# Designing a minibinder against a BrnT family toxin

The target is a bacterial toxin of the BrnT family.

Target sequence: MKLVWDTQKRNKNLQKHGLAFEDADQVFMRPTLEFLDDRFEYGEDRWIAIGMLGVQCVALVYTEQGEALRVISMRKATKEEQNAYEKAVLF

Starting 66-residue minibinder: RGIPPLVQESPSGRVRVEAYGEPDNLEFVIVFFDEDPKRIIRVPLPKGITDAELRAAMRELIEKYQ

Modelled complex:
Amino acid sequence: MKLVWDTQKRNKNLQKHGLAFEDADQVFMRPTLEFLDDRFEYGEDRWIAIGMLGVQCVALVYTEQGEALRVISMRKATKEEQNAYEKAVLF
Amino acid sequence: RGIPPLVQESPSGRVRVEAYGEPDNLEFVIVFFDEDPKRIIRVPLPKGITDAELRAAMRELIEKYQ
């Protein structure tokens, strides 16, 4: 899997959330619950993926860019997001 | 994706399971119809899954989510 990102967004995300975009491939190596993010007209399809990074449930926003995935943000999942993931995926 | 998907749908048409990827790097995508917003579940598969195991797993997912 090939991941790409904007370096300044990667650094800001790490500073704000303590999560490095370099770890996103680990999230995709496990099951994900995903939603099309249609909150705005982005000019591209954006997905919100709820998944696991180690023992931490995370929410990862990405878009498809050719055969790569462009990582836009990654944060800890909310309790609601974690509950949805557990219900849909972990059983 | 390099291989045409293997697809199974529930009798109601509410759930579809698609298998994507190369023979030793497969994943399921479970698509839920009548969902707003559109949602999926993506499940990476272990290497070396046989065709019989793949088809059985697809049937189990249809049963689980239908």

The site centers on the target strand from T32 to L36, which pairs with the binder's fourth strand through backbone hydrogen bonds. All structures and outcomes here are computed predictions that no measurement has verified.

Each mutant is made from the baseline, the best design so far, and compared with it. Residues belong to the binder unless marked as the target's.

## 1. P37F, R39W, P44Y, Y65F

P37 grazes target F35 and L36, R39 rests on target F35, P44 lies against target M29, R30 and P31, and Y65 hydrogen-bonds to target A88's backbone. Would you expect these substitutions to loosen the binder's hold?

Result: Yes, the predicted hold is far looser. The mutant cannot be placed reliably, so no single cause emerges.

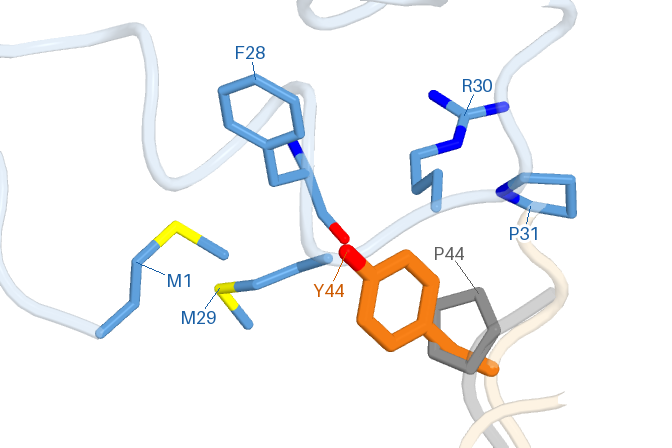
P44Y overlaid on the baseline pose near target M29, R30 and P31, with the old side chain gray, the new orange and target residues blue. Here and below, any dashes link polar atoms that lie close in one sampled model; some don't hold up in repeat predictions, and the text doesn't count them.

## 2. Q8L

Q8, in the first strand, makes no lasting target contact. Following Q8L, how does binding compare with the baseline?

Result: Predicted binding is comparable, and the baseline stays. P37 settles against target F35, but L8 remains outside the interface, which probably explains the indifference.

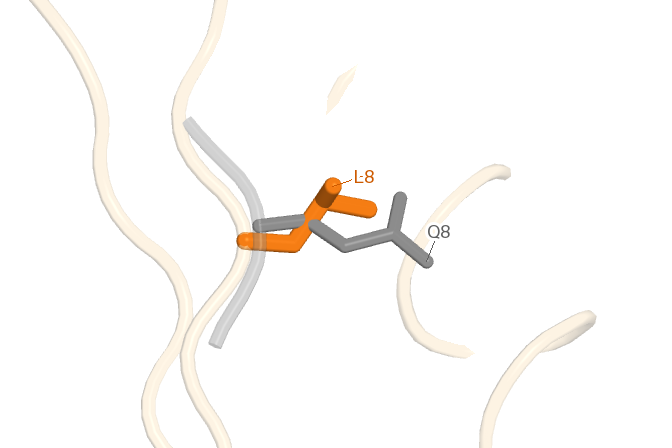
Q8L, with no target residue close enough to draw.

## 3. I40R

I40, in the fourth strand, pairs with target E34's backbone and lies against target E34 and W47. What is I40R likely to do to binding?

Result: Likely enhance it, and this mutant becomes the baseline. R40 keeps the backbone pairing and the contact with target W47, adding salt bridges to target E34 and E64 and a hydrogen bond to target Y62. K38 also gains contact with target L36. Arginine seems to suit this patch because its long stem covers the aromatic ring while its positive tip reaches the acids.

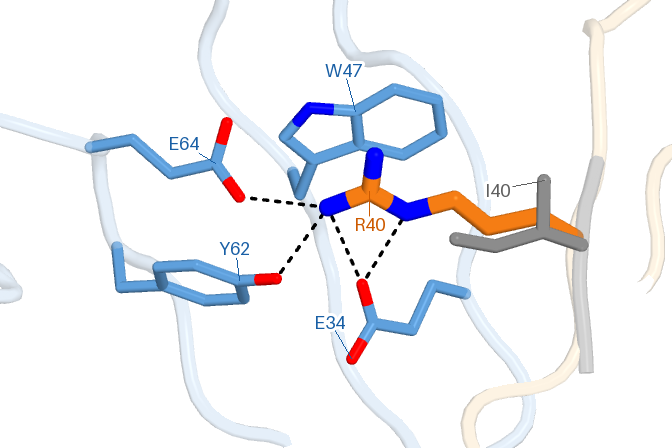
I40R beside target E34, W47, Y62 and E64.

## 4. R1H, R39N, R40S, R42N

R1, R40 and R42 form salt bridges with target E64, and R39 touches target F35. If the baseline acquires these substitutions, which way does binding move?

Result: Sharply downward, most likely. No dependable complex emerges. Removing so much positive charge beside an acidic patch is a plausible cause.

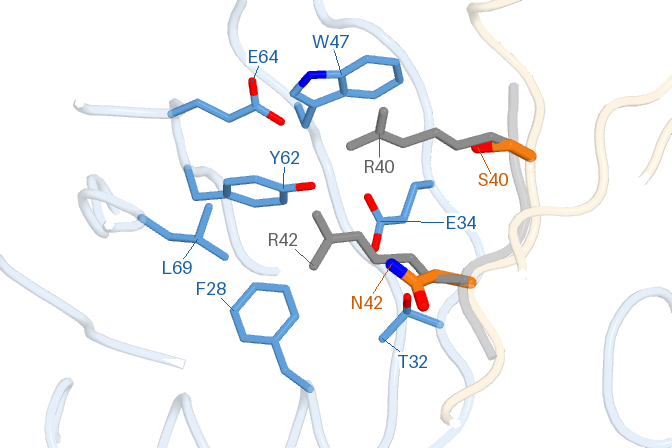
R40S and R42N near target E34, W47 and E64.

## 5. K38G

Loop residue K38 meets target L36 through both backbone pairing and packing. Would you expect K38G to loosen the hold?

Result: Yes, the modelled hold loosens. G38 keeps the backbone bond but loses the packing, suggesting that the side chain contributes. Glycine may also make the loop floppier.

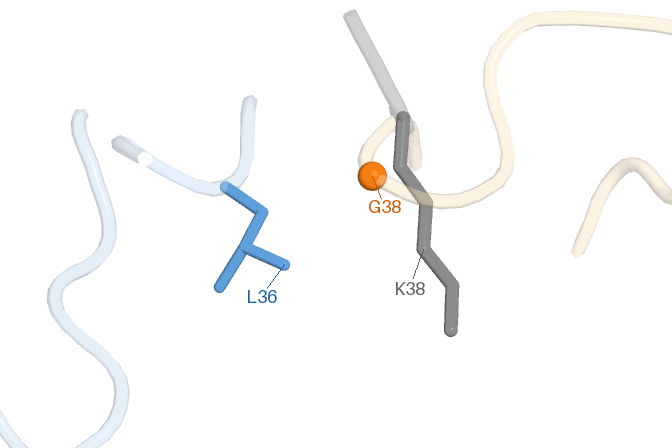
K38G beside target L36.

## 6. R40N

R40 engages target E34, W47, Y62 and E64. Following R40N, how does the binder compare with the baseline?

Result: It is predicted to bind far worse, and its placement is uncertain. Asparagine, short and neutral, presumably cannot replace arginine's reach and charge.

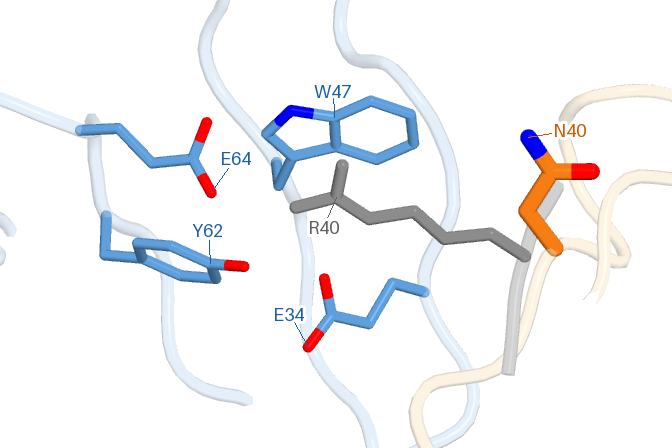
R40N overlaid on the baseline pose near target E34, W47, Y62 and E64.

## 7. P37K, R39Y

P37 brushes target F35 and L36, while R39 leans on target F35. What is this pair of substitutions likely to do to binding?

Result: Likely diminish it. Y39 still touches target F35, but K37 finds no stable partner. Packing is lost between K38 and target L36, and between I41 and target L33. Either substitution might unsettle the strand.

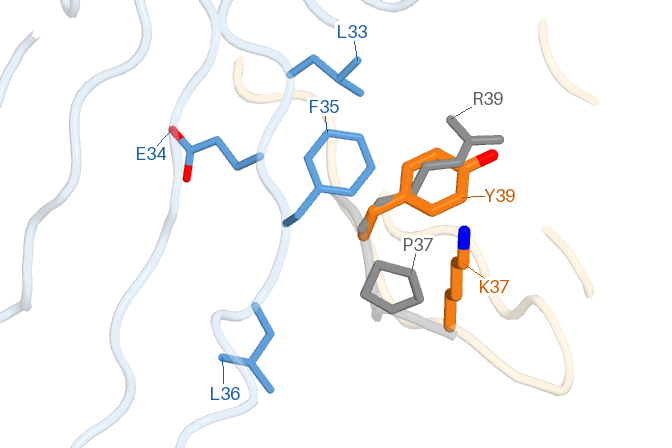
R39Y and P37K near target L33, F35 and L36.

## 8. R1N, K38F, R39K, R42Y

R1 and R42 pair with target E64, K38 contacts target L36, and R39 contacts target F35. If the baseline takes these substitutions, which way does binding move?

Result: Steeply downward, most likely. The model finds no trustworthy arrangement. Lost positive charge may contribute, but the effects cannot be separated.

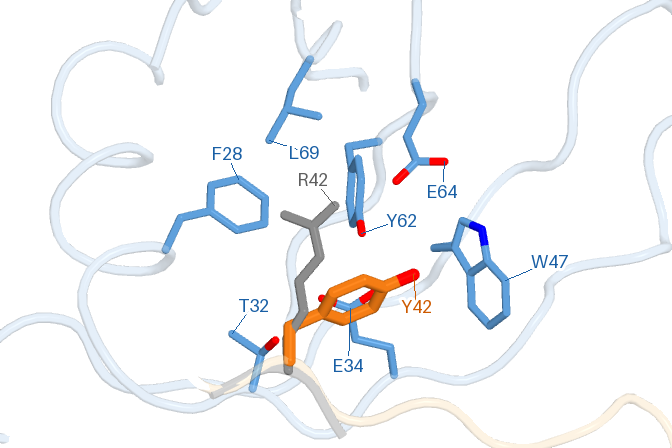
R42Y overlaid on the baseline pose near target F28, T32, E34 and E64.

## 9. R40Y

R40 lies across target W47 and bonds to target E34, Y62 and E64. Would you expect R40Y to loosen the hold?

Result: Yes, the predicted hold loosens greatly. Y40 retains the backbone pairing and the contact with target W47 but loses the polar side-chain bonds, and K38 lets go of target L36. A large neutral ring apparently cannot stand in for a flexible, charged side chain.

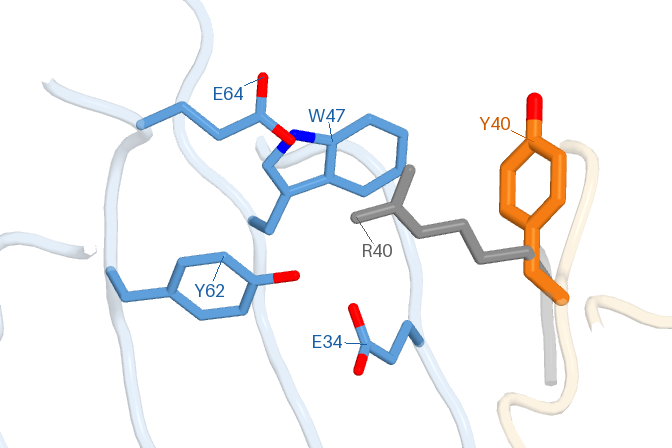
R40Y beside target E34, W47, Y62 and E64.

## 10. Y20F, R39M

Y20, in the second strand, has no regular target contact, and R39 sits against target F35. Following both substitutions, how does the binder compare with the baseline?

Result: It is predicted to bind far better and becomes the baseline. M39 touches target L33 as well as F35, while F20 stays off the interface. K38 gains a salt bridge to target D38, and D36 no longer sits near that like charge. E27 bonds to target M1's backbone, although I41 leaves target A88. Methionine plausibly suits the hydrophobic patch better than arginine, but neither substitution is tested alone.

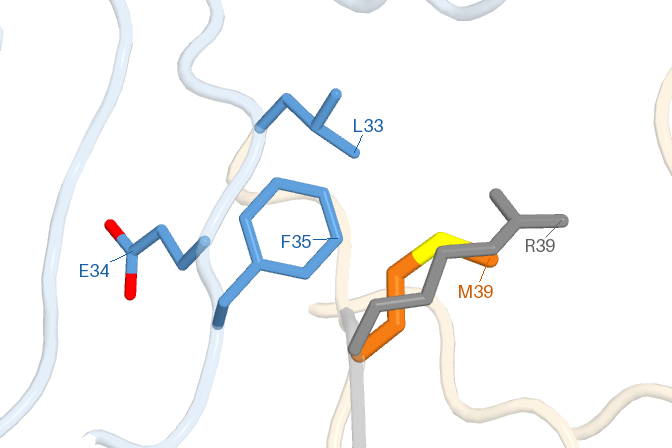
R39M beside target L33, E34 and F35.

## 11. E27P, K38E, R40S, R42K

E27 bonds to target M1, K38 pairs with target D38, and R40 and R42 form salt bridges with target E34. What are these substitutions likely to do to binding?

Result: Likely diminish it greatly. Backbone pairing survives, but those salt bridges vanish, P27 loses contact, and E38 puts negative charge beside target D38. New R1 contacts with target E34, W47 and E64 do not compensate. Backbone pairing alone appears insufficient.

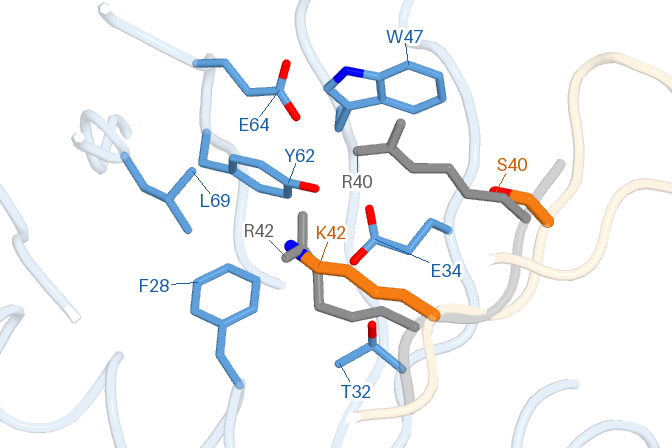
R42K and R40S near target E34, W47, Y62 and E64.

## 12. Q8L, L26P

Neither Q8 nor loop residue L26 consistently touches the target. If the baseline acquires both substitutions, which way does binding move?

Result: Probably nowhere, and the baseline stays. Both new residues remain off the interface. E27 loses its bond to target M1, suggesting that this bond matters little.

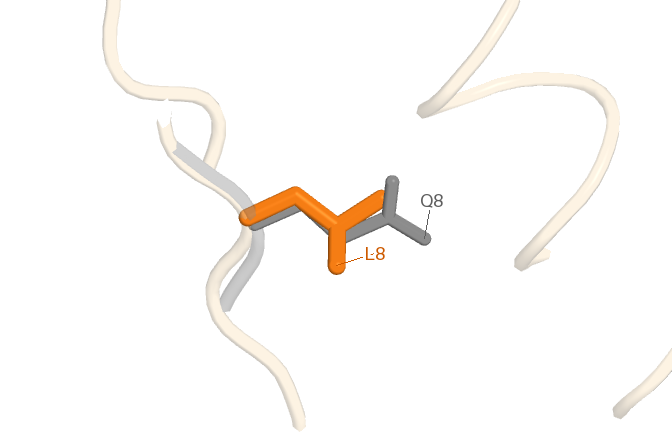
Q8L, with no target residue near enough to show.

## 13. I41N, R42Q, P44Y, Y65I

I41 touches target L33, and R42 engages target F28, T32, E34 and Y62. P44 covers target M29 through P31, and Y65 bonds to target A88. Would you expect these substitutions to loosen the hold?

Result: Yes, the computed hold is much looser, with no reliable docking. Both hydrophobic and charged contacts may suffer, but no one substitution can be blamed.

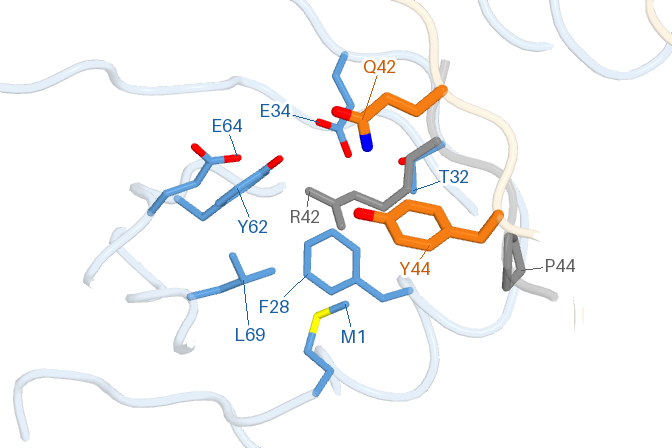
R42Q and P44Y overlaid on the baseline pose near target F28, T32 and E34.

## 14. F28Y, K38H, R40N, R42H

The binder's F28 touches target M1, while K38, R40 and R42 form salt bridges to target acids. Following these substitutions, how does the binder compare with the baseline?

Result: It is predicted to bind far worse. Y28 loses contact and N40 keeps only its backbone bond. H38 still meets target L36 and H42 hydrogen-bonds to target E34, but the salt bridges disappear, probably because asparagine is neutral and histidine mostly so.

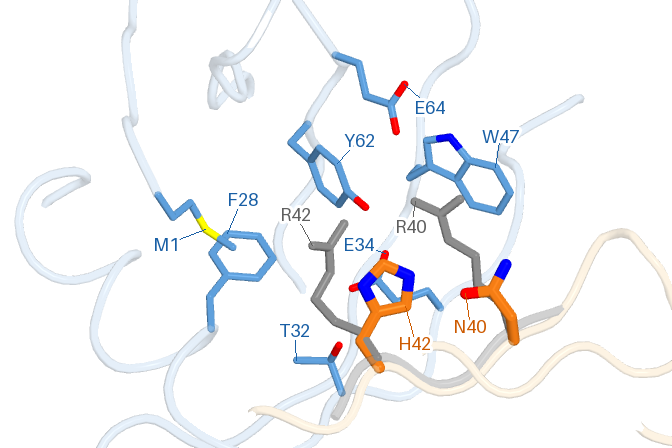
R42H and R40N near target E34, W47, Y62 and E64.

## 15. R40D, R42F

Both arginines bond to target E34 and Y62, and R40 also reaches target E64. What are these substitutions likely to do to binding?

Result: Likely diminish it severely. The bound arrangement is uncertain, but the target's glutamates would be expected to repel D40, and F42 offers no countercharge.

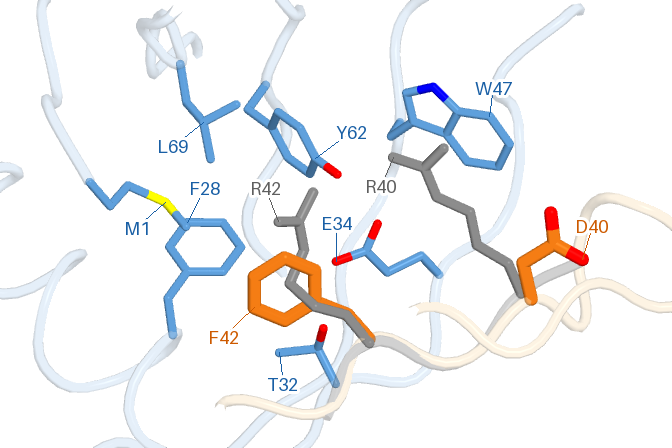
R42F and R40D overlaid on the baseline pose near target E34, W47 and Y62.

## 16. P5F, S12D, E22A, L26P

P5 lies in the first strand and the others in loops, all without persistent target contact. If the baseline acquires these substitutions, which way does binding move?

Result: Upward, most likely, and this mutant becomes the baseline. None of the new residues steadily touches the target. V43 gains contact with target P31, while R42 trades its polar bonds to target E34 and Y62 for packing against that glutamate. These contacts do not explain the gain.

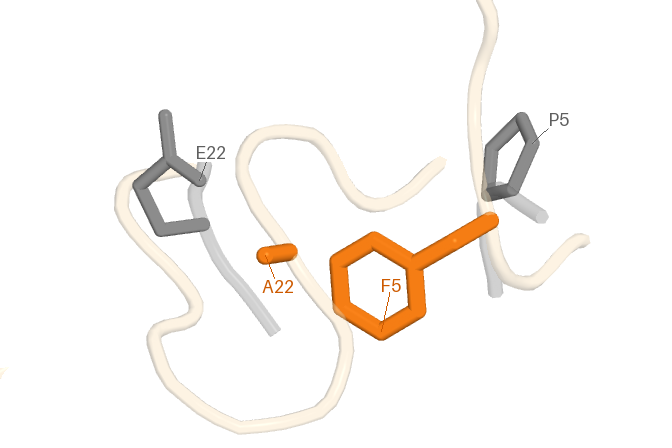
E22A and P5F, with no target residue close enough to draw.

## What this target wants

The best design is mutant 16, carrying P5F, S12D, Y20F, E22A, L26P, R39M and I40R. It is predicted to bind far better than the starting design.

Final sequence: RGIPFLVQESPDGRVRVEAFGAPDNPEFVIVFFDEDPKMRIRVPLPKGITDAELRAAMRELIEKYQ

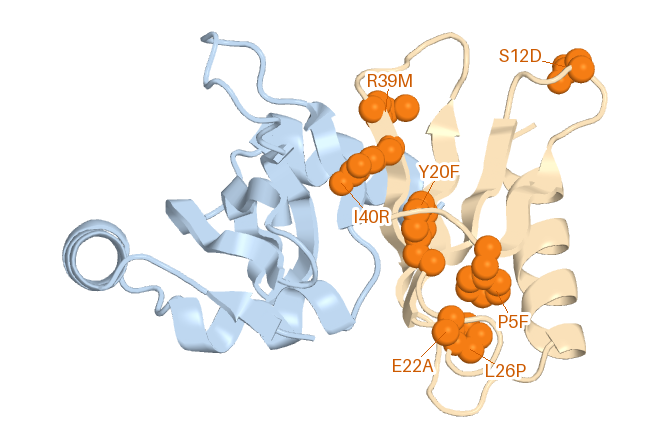
The final complex, with the target pale blue, the binder pale orange and side chains that differ from the start as orange spheres.

The predictions favor a binder whose positions 38, 40 and 42 pair with the backbone of target L36, E34 and T32. The clearest preference is arginine at 40, reaching target E34, W47, Y62 and E64. Lysine at 38 suits target L36 and D38. Arginine at 42 also appears favored, though it is only ever replaced alongside other residues.

On the strand's other face, the favored designs are hydrophobic, with M39 and I41 against target L33 and M39 also against target F35. V43 and P44 meet the region around target P31, while K64 and Y65 hydrogen-bond to the backbone of target V89 and A88. None of these positions is tested alone.

The predictions argue against neutral or acidic residues at 40, glycine at 38, and stripping positive charge from the face that meets the target's acids, even when backbone pairing survives.